The target is the mitochondrial palmitoyl-protein thioesterase ABHD10 from Ciona, or a portion of it: MNGLKYLRRPEKPSLAYIKTEGKSQPGIMFLPGFMSTMNGQKALALEQFSKKSGCSYVRFDYSGTAESTSEGYIYKIKDWVHDGIDVFNELTTGPQVLVGSSMGAFIMLHIAKRFPERVLGMVGIAPSFSFLQYMHNVQRIYNDDTASSREGFGESTRSM

The starting binder is a nanobody of 119 residues: EVQLVESGGGVVQPGGSLRLSCAASGSVSSNNVKAWYRQAPGKQRELVALIFSDGSTNSADSVKGRFTISRVNAKDTVYLQMNSLRPEDTALYYCYMINFRGPYFQPYWGQGTLVTVSS

Predicted complex (target, then binder):
Amino acid sequence: MNGLKYLRRPEKPSLAYIKTEGKSQPGIMFLPGFMSTMNGQKALALEQFSKKSGCSYVRFDYSGTAESTSEGYIYKIKDWVHDGIDVFNELTTGPQVLVGSSMGAFIMLHIAKRFPERVLGMVGIAPSFSFLQYMHNVQRIYNDDTASSREGFGESTRSM
Amino acid sequence: EVQLVESGGGVVQPGGSLRLSCAASGSVSSNNVKAWYRQAPGKQRELVALIFSDGSTNSADSVKGRFTISRVNAKDTVYLQMNSLRPEDTALYYCYMINFRGPYFQPYWGQGTLVTVSS
Repeated sequence: MNGLKYLRRPEKPSLAYIKTEGKSQPGIMFLPGFMSTMNGQKALALEQFSKKSGCSYVRFDYSGTAESTSEGYIYKIKDWVHDGIDVFNELTTGPQVLVGSSMGAFIMLHIAKRFPERVLGMVGIAPSFSFLQYMHNVQRIYNDDTASSREGFGESTRSM
Repeated sequence: EVQLVESGGGVVQPGGSLRLSCAASGSVSSNNVKAWYRQAPGKQRELVALIFSDGSTNSADSVKGRFTISRVNAKDTVYLQMNSLRPEDTALYYCYMINFRGPYFQPYWGQGTLVTVSS
């Protein structure tokens, strides 16, 4: 609870985050999976690693999820890529290693494409057969031109 | 607007069982995701389990094999069957839902129901 902060953005929802300061490079940024939070087991393990290694670390909740919610606000699924980009730009400096879990791995790739000189490395967590089916369903949600057909989701399992 | 009301919390001995319910009322969309979160004393809130509108589920590793999430769409109700309860499962349990409407969504939280596992 100490250390919880909010990234305020002009005309966008605020994003809840926790940042560990450090001087060692590269820094680390964690991107959670769908419906997961910045307080998941993987995110907290990386926080312990960053503290012992002396590198900076940031974890956050996407807009409309967990602590990044505002009463009455209507959120857009496709904005989660923009959330990741805003956290990267506003809360990190210098070279970064991105760590993405499930859906976070796809958002990580969008960040790396935009900032190839700052993204030193990428780590994808939890690839499995159910991960591929899960990401298919997330892509349908993320792509707003398929909104009318969403009830066809076949996603069955994914540990969070 | 949607309102979420949890019930079924209480005090139980280790190894016991409880079943939590959460009824949703208001403008619930057909495309929604429901979940249970919990917050133990002195800890941050964590995802326990989630369930999609088609019935597919995910659970946290710490509860797999012991907790089962389920839903009855006709009643807009989600359940958490908690078996083999342990003292570390003591927490305030929150119902959570995301309503999807096209490219947009709205999240909702319940007020929480307390589960205490103690001898």

The site consists mostly of target loops. The target's Phe34 and Met35 offer a hydrophobic patch touched by all three of the binder's CDR loops. Beside it, CDR3 runs along target residues Ile74 to Ile77 and reaches Trp80 in a helix. Numbering is sequential along each chain and follows no antibody scheme.

All structures and outcomes here are computed predictions, so real binding may differ. Each candidate is built from and compared with the incumbent, the best design so far.

Q: Should I expect N58Y, Y96E, F100Y and Y104H together to boost binding?

A: No, expect a steep decline. In the incumbent, binder Tyr96 rests on target Met35 and hydrogen-bonds to the Gly64 backbone. Binder Phe100 meets target Phe34, Ile77 and Ile141, binder Tyr104 meets target Ile74 and Lys76, and binder Asn58 has no stable partner. The candidate cannot be placed reliably on the target. Added polarity at hydrophobic contacts may be responsible, but no single change can be blamed.

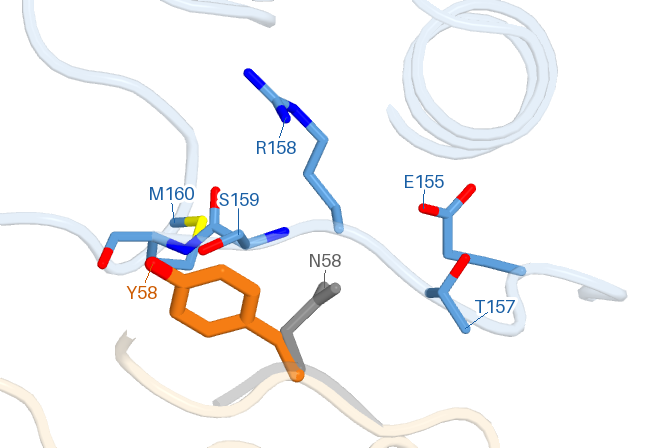
N58Y overlaid on the earlier pose, with the old side chain gray, the new one orange, and target residues, including Arg158 and Met160, blue. Throughout, dashed lines are the polar contacts of just the one model drawn; some don't hold up in repeat predictions, and the text doesn't count them.

Q: Is Y104L likely to strengthen binding?

A: No, it probably weakens it greatly. The binder's Tyr104 lies against target Ile74 and Lys76, and with leucine there is no dependable binding arrangement. Leucine is hydrophobic but smaller, so CDR3 in its present form may rely on tyrosine's broad ring or its hydroxyl.

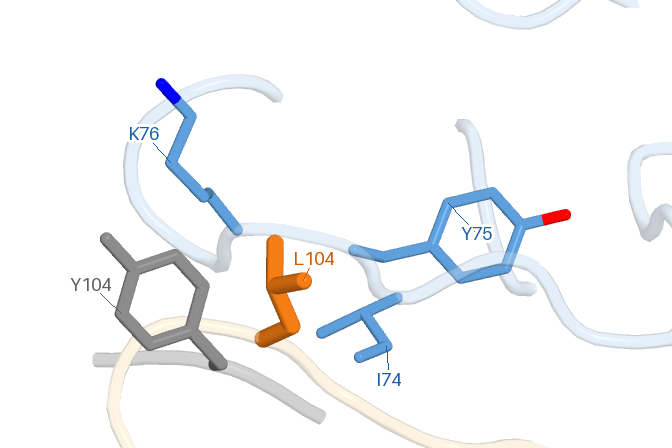
Y104L overlaid on the earlier pose, beside target Ile74, Tyr75 and Lys76.

Q: Could D54S, S56R, T57S and Q106R give the binder a tighter hold on the target?

A: No, the predicted hold stays similar. The three CDR2 positions make no lasting contact before or after, and binder Arg106 leans on target Ile74 as glutamine does, although the pose moves. Both side chains have a hydrocarbon stem, which may be all this contact needs. The changes are not kept.

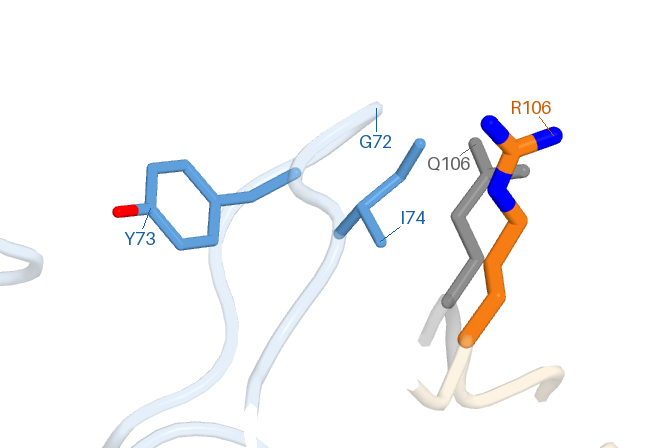
Q106R with target Gly72, Tyr73 and Ile74.

Q: How would binding to the target shift if the binder took on Y104N?

A: It would likely weaken sharply. Without the binder's tyrosine against target Ile74 and Lys76, the placement again becomes uncertain. Short, polar asparagine is plausibly a poor cover for isoleucine and the carbon chain of lysine.

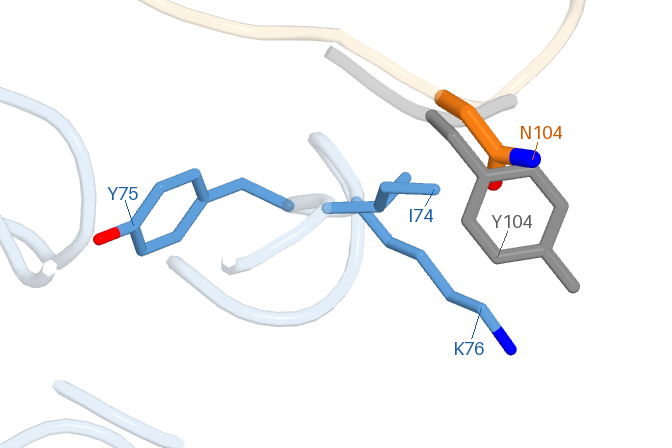
Y104N with target Ile74, Tyr75 and Lys76.

Q: Is the combination of S59K, Y96F, F100I and F105Q expected to increase the binder's affinity for the target?

A: No; a large decrease is expected. The incumbent's Phe105 nestles among target Gly64, Tyr75, Lys76, Ile77 and Trp80, with a main-chain hydrogen bond to Tyr75. Polar glutamine seems ill suited there. However, the candidate also alters two binder residues that cover target Met35 and Phe34, along with the binder's unengaged Ser59. No trustworthy complex emerges, and the effects cannot be separated.

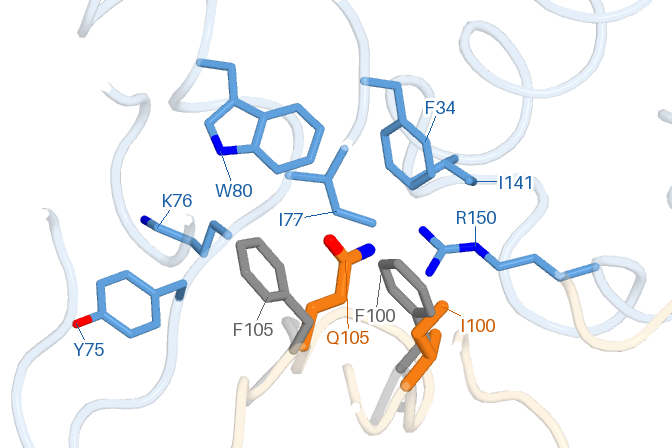
F105Q and F100I overlaid on the earlier pose, with target residues including Phe34, Tyr75, Ile77 and Trp80.

Q: How's binding affected by F105Y?

A: Negatively, according to the prediction. Binder Tyr105 keeps most of phenylalanine's contacts, apart from target Gly64, and adds hydrogen bonds to target Trp80 and the Ser63 backbone as the pose adjusts. Making room for a hydroxyl and stripping away its water may cost more than those bonds repay. The starting design remains the incumbent.

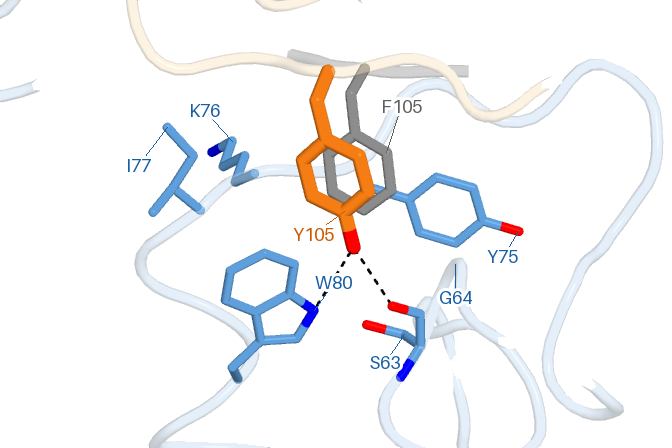
F105Y with target Ser63, Gly64, Tyr75 to Ile77, and Trp80.

Q: Should I expect I98M to boost binding?

A: Yes, a boost is likely. Binder Ile98 touches only target Met35, whereas methionine also reaches Phe34 and Trp80. Its longer, unbranched chain and polarizable sulfur probably suit these aromatic neighbours. The binder resettles, losing its Arg45 salt bridge to target Glu67, its Pro103 backbone bond to target Ile77 and its Trp109 contact with target Ala66. Even so, the I98M candidate becomes the incumbent.

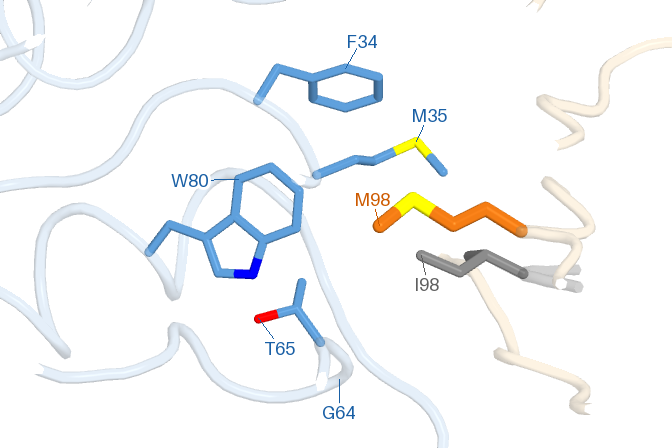
I98M with target residues including Phe34, Met35 and Trp80.

Q: Is S30A likely to strengthen binding?

A: No, it is probably neutral. Neither serine nor alanine at this CDR1 position consistently reaches the target. The pose moves and binder Leu50 leaves target Phe34, at no apparent net cost. Serine stays.

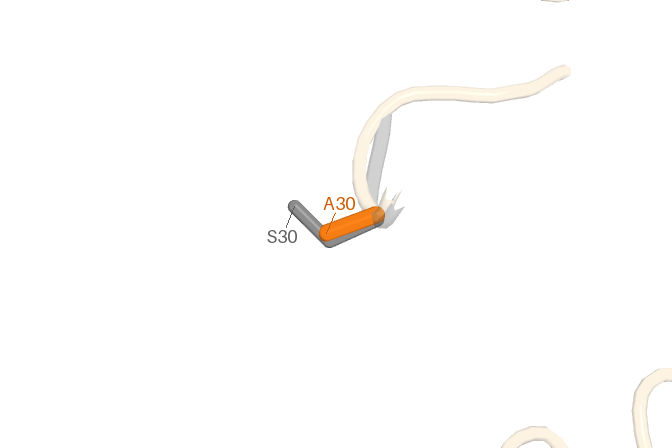
S30A with the old binder overlaid on the new pose and no target residue near enough to draw.

Q: Could Y96N give the binder a tighter hold on the target?

A: Yes, a tighter hold is predicted. Binder Tyr96 presses on target Met35 and bonds to the Gly64 backbone, while asparagine only grazes Met35. In the altered pose, binder Arg45 gains a backbone hydrogen bond with target Asn39, and binder Phe52 reaches target Asn137 and Ile141. Meanwhile, binder Leu50 and Met98 lose target Phe34 and Trp80, respectively. The local contacts do not explain the gain, though removing a bulky ring may let the binder seat better overall. Y96N is carried forward with I98M.

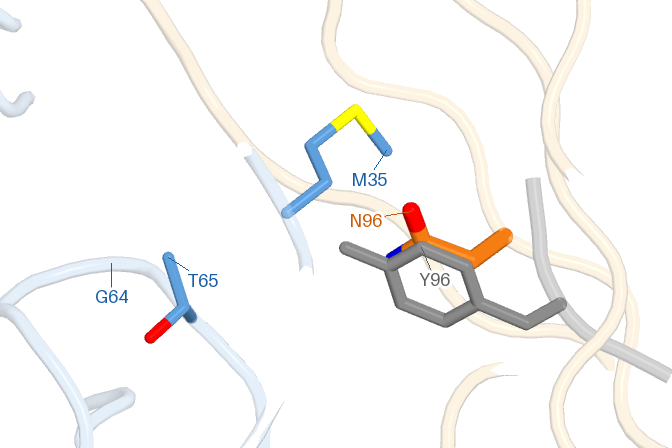
Y96N with target Met35, Gly64 and Thr65.

Q: How would binding shift if the binder took on S56R, P103E, Y104L and P107V?

A: It would probably strengthen. Binder Arg56 lies against target Tyr134, replacing serine's contacts with Gln133 and Asn137. Binder Glu103 trades proline's contact with target Asp145 for a main-chain hydrogen bond to Ile77, which suggests that backbone freedom matters more here than charge. Binder Leu104 still covers target Ile74 and Lys76, and binder Val107 adds target Thr69 to proline's Gly64 and Tyr75.

As the pose changes, binder Met98 picks up target Phe34 and Trp80, binder Phe52 leaves target Asn137 and Ile141, and binder Asn58 leaves target Tyr134. All four changes enter the incumbent, and none can take individual credit. Y104L, so costly in the starting design, is accommodated here, perhaps because the loop around it has changed.

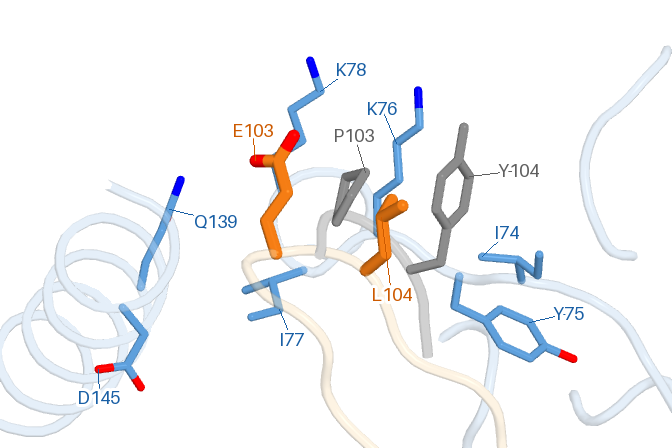
P103E and Y104L with target residues including Ile74, Lys76, Ile77 and Asp145.

Q: Is G102Y expected to increase the affinity of the binder for the target?

A: No; a decrease is expected. Binder Gly102 just brushes target Ile77 and Tyr142, and the much larger tyrosine only skims Ile77. These contacts say little about the loss, but glycine may allow a bend in CDR3 that tyrosine resists. Glycine stays.

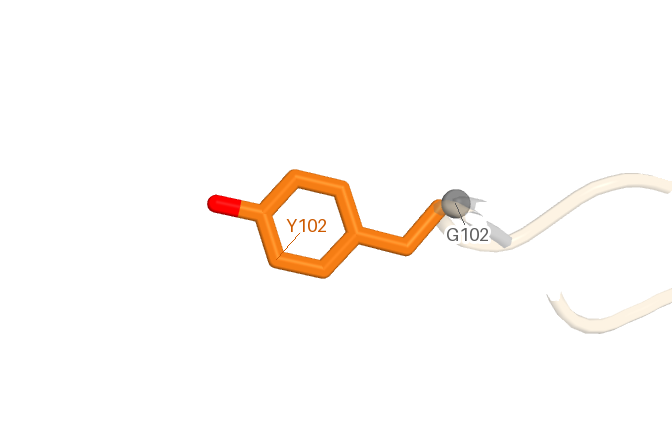
G102Y with the old binder overlaid on the new pose and no target residue within drawing range.

Q: How's binding affected by D54S?

A: It isn't, really, in the prediction. The pose shifts, but this CDR2 position has no regular target partner with either residue, so its negative charge appears to matter little. The change is dropped.

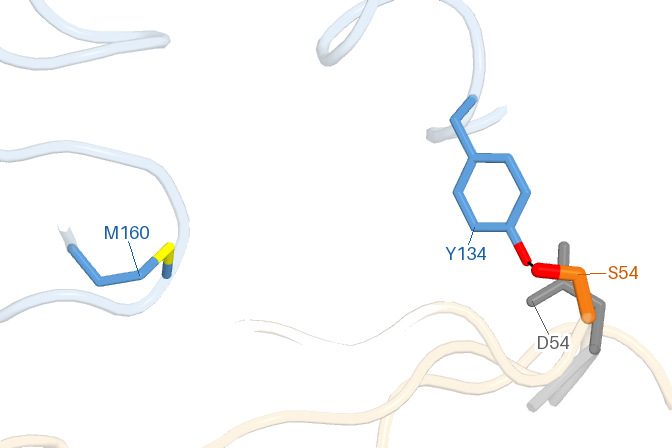
D54S with target Tyr134 and Met160.

Q: Should I expect F105W to boost binding?

A: No, expect a large decline. Tryptophan keeps the contacts of binder Phe105 with target Tyr75, Lys76, Ile77 and Trp80, and adds Ser63 and Gly64. Elsewhere, binder Asp61 loses a salt bridge to target Lys42, and binder Phe100 comes off target Phe34. The bigger ring may fit only at the expense of the wider interface, and it is not adopted.

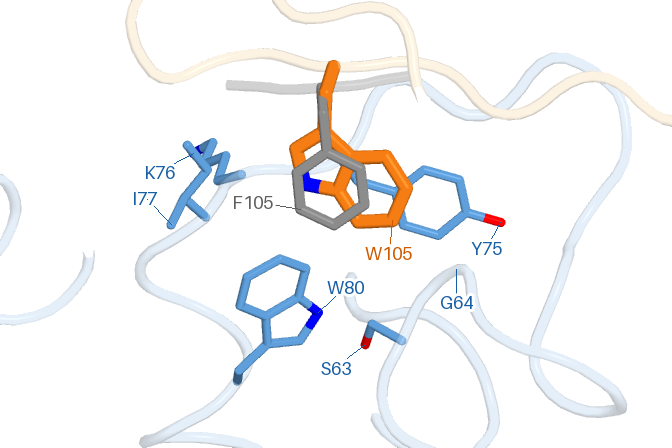
F105W with target Ser63, Gly64, Tyr75 to Ile77, and Trp80.

Q: Is F105M likely to strengthen binding?

A: No, it probably weakens it. Binder Met105 retains the backbone bond and contacts with target Tyr75 and Trp80, but gives up Lys76 and Ile77. Binder Gln106 and Val107 also lose target Ile74 and Thr69, respectively, while binder Gln44 gains a backbone hydrogen bond with target Asn39. A slim, flexible chain seems to fill this space less well than a flat ring. Phenylalanine stays.

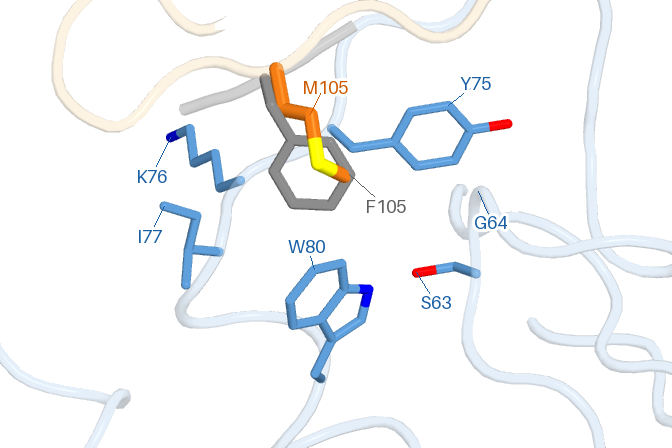
F105M with target Ser63, Gly64, Tyr75 to Ile77, and Trp80.

Q: Could N99D give the binder a tighter hold on the target?

A: No, the modelled hold stays similar. Binder position 99 lies between two contact residues, yet neither asparagine nor aspartate steadily engages the target. The salt bridge from binder Asp61 to target Lys42 disappears, which suggests that it contributes little. The incumbent stands.

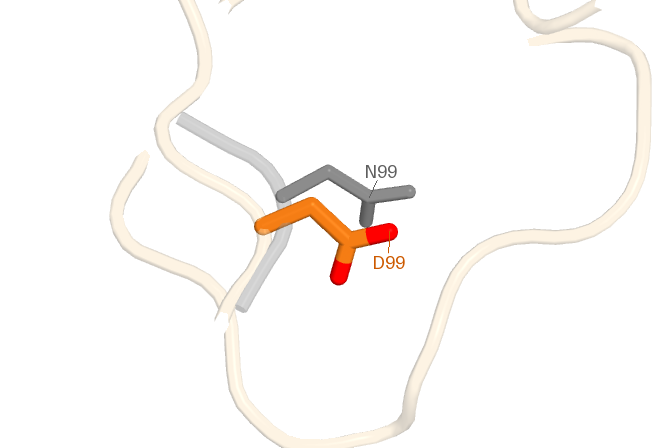
N99D, with no target residue close enough to show.

Q: How would binding shift if the binder took on V28I?

A: It would probably not shift. Neither side chain at this CDR1 position makes a persistent contact, so the extra carbon presumably has nothing to cover. A hydrogen bond appears between binder Gln44 and target Asn39 without evident benefit, and valine is retained.

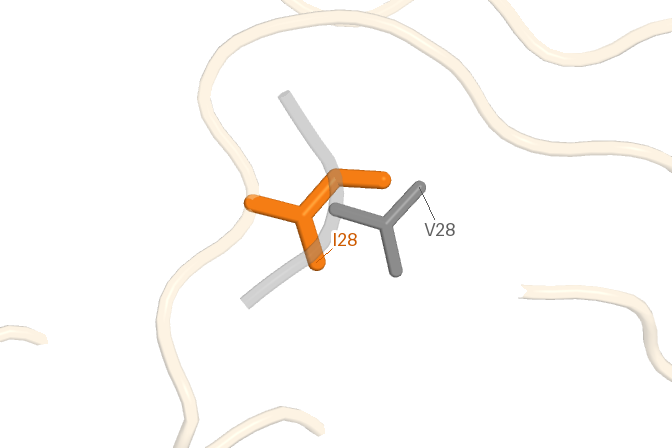
V28I, with no target residue near enough to draw.

The best design overall carries S56R, Y96N, I98M, P103E, Y104L and P107V. It is predicted to bind far better than the starting nanobody, and its interface is modelled with confidence.

Its sequence is: EVQLVESGGGVVQPGGSLRLSCAASGSVSSNNVKAWYRQAPGKQRELVALIFSDGRTNSADSVKGRFTISRVNAKDTVYLQMNSLRPEDTALYYCNMMNFRGELFQVYWGQGTLVTVSS

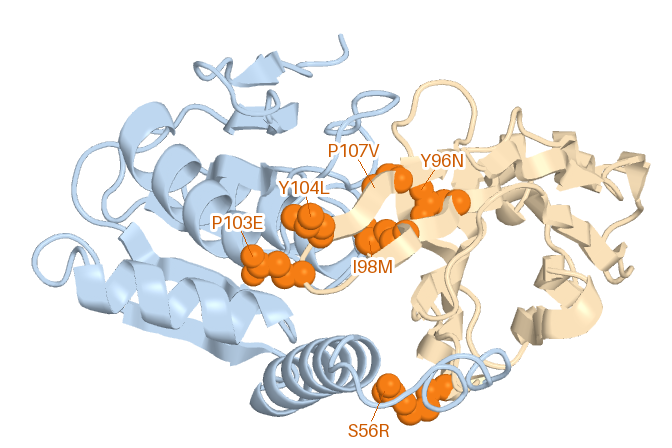
The whole final complex, with the target pale blue, the binder pale orange, and side chains that differ from the start as orange spheres.

The predictions favor a binder that covers the target's Phe34, Met35 and Trp80 with hydrophobic side chains. Binder Val33, Leu50, Phe52 and Phe100 share this surface, and flexible Met98 reaches all three target residues. At binder position 96, small asparagine is preferred to tyrosine, at least alongside Met98. The binder's framework adds polar contacts through Tyr37, Arg45 and Trp109.

Along target Ile74 to Ile77, the predictions favor backbone hydrogen bonds from binder positions 103 and 105, with phenylalanine at 105. Tyrosine, tryptophan and methionine all fare worse there, even when they add contacts. The binder's Arg56, Glu103, Leu104 and Val107 are supported only as a set. Avoid shrinking Tyr104 by itself in the starting binder or replacing its Gly102 with a bulky ring, and expect little from changes at binder positions 28, 30, 54 and 99, which do not steadily meet the target.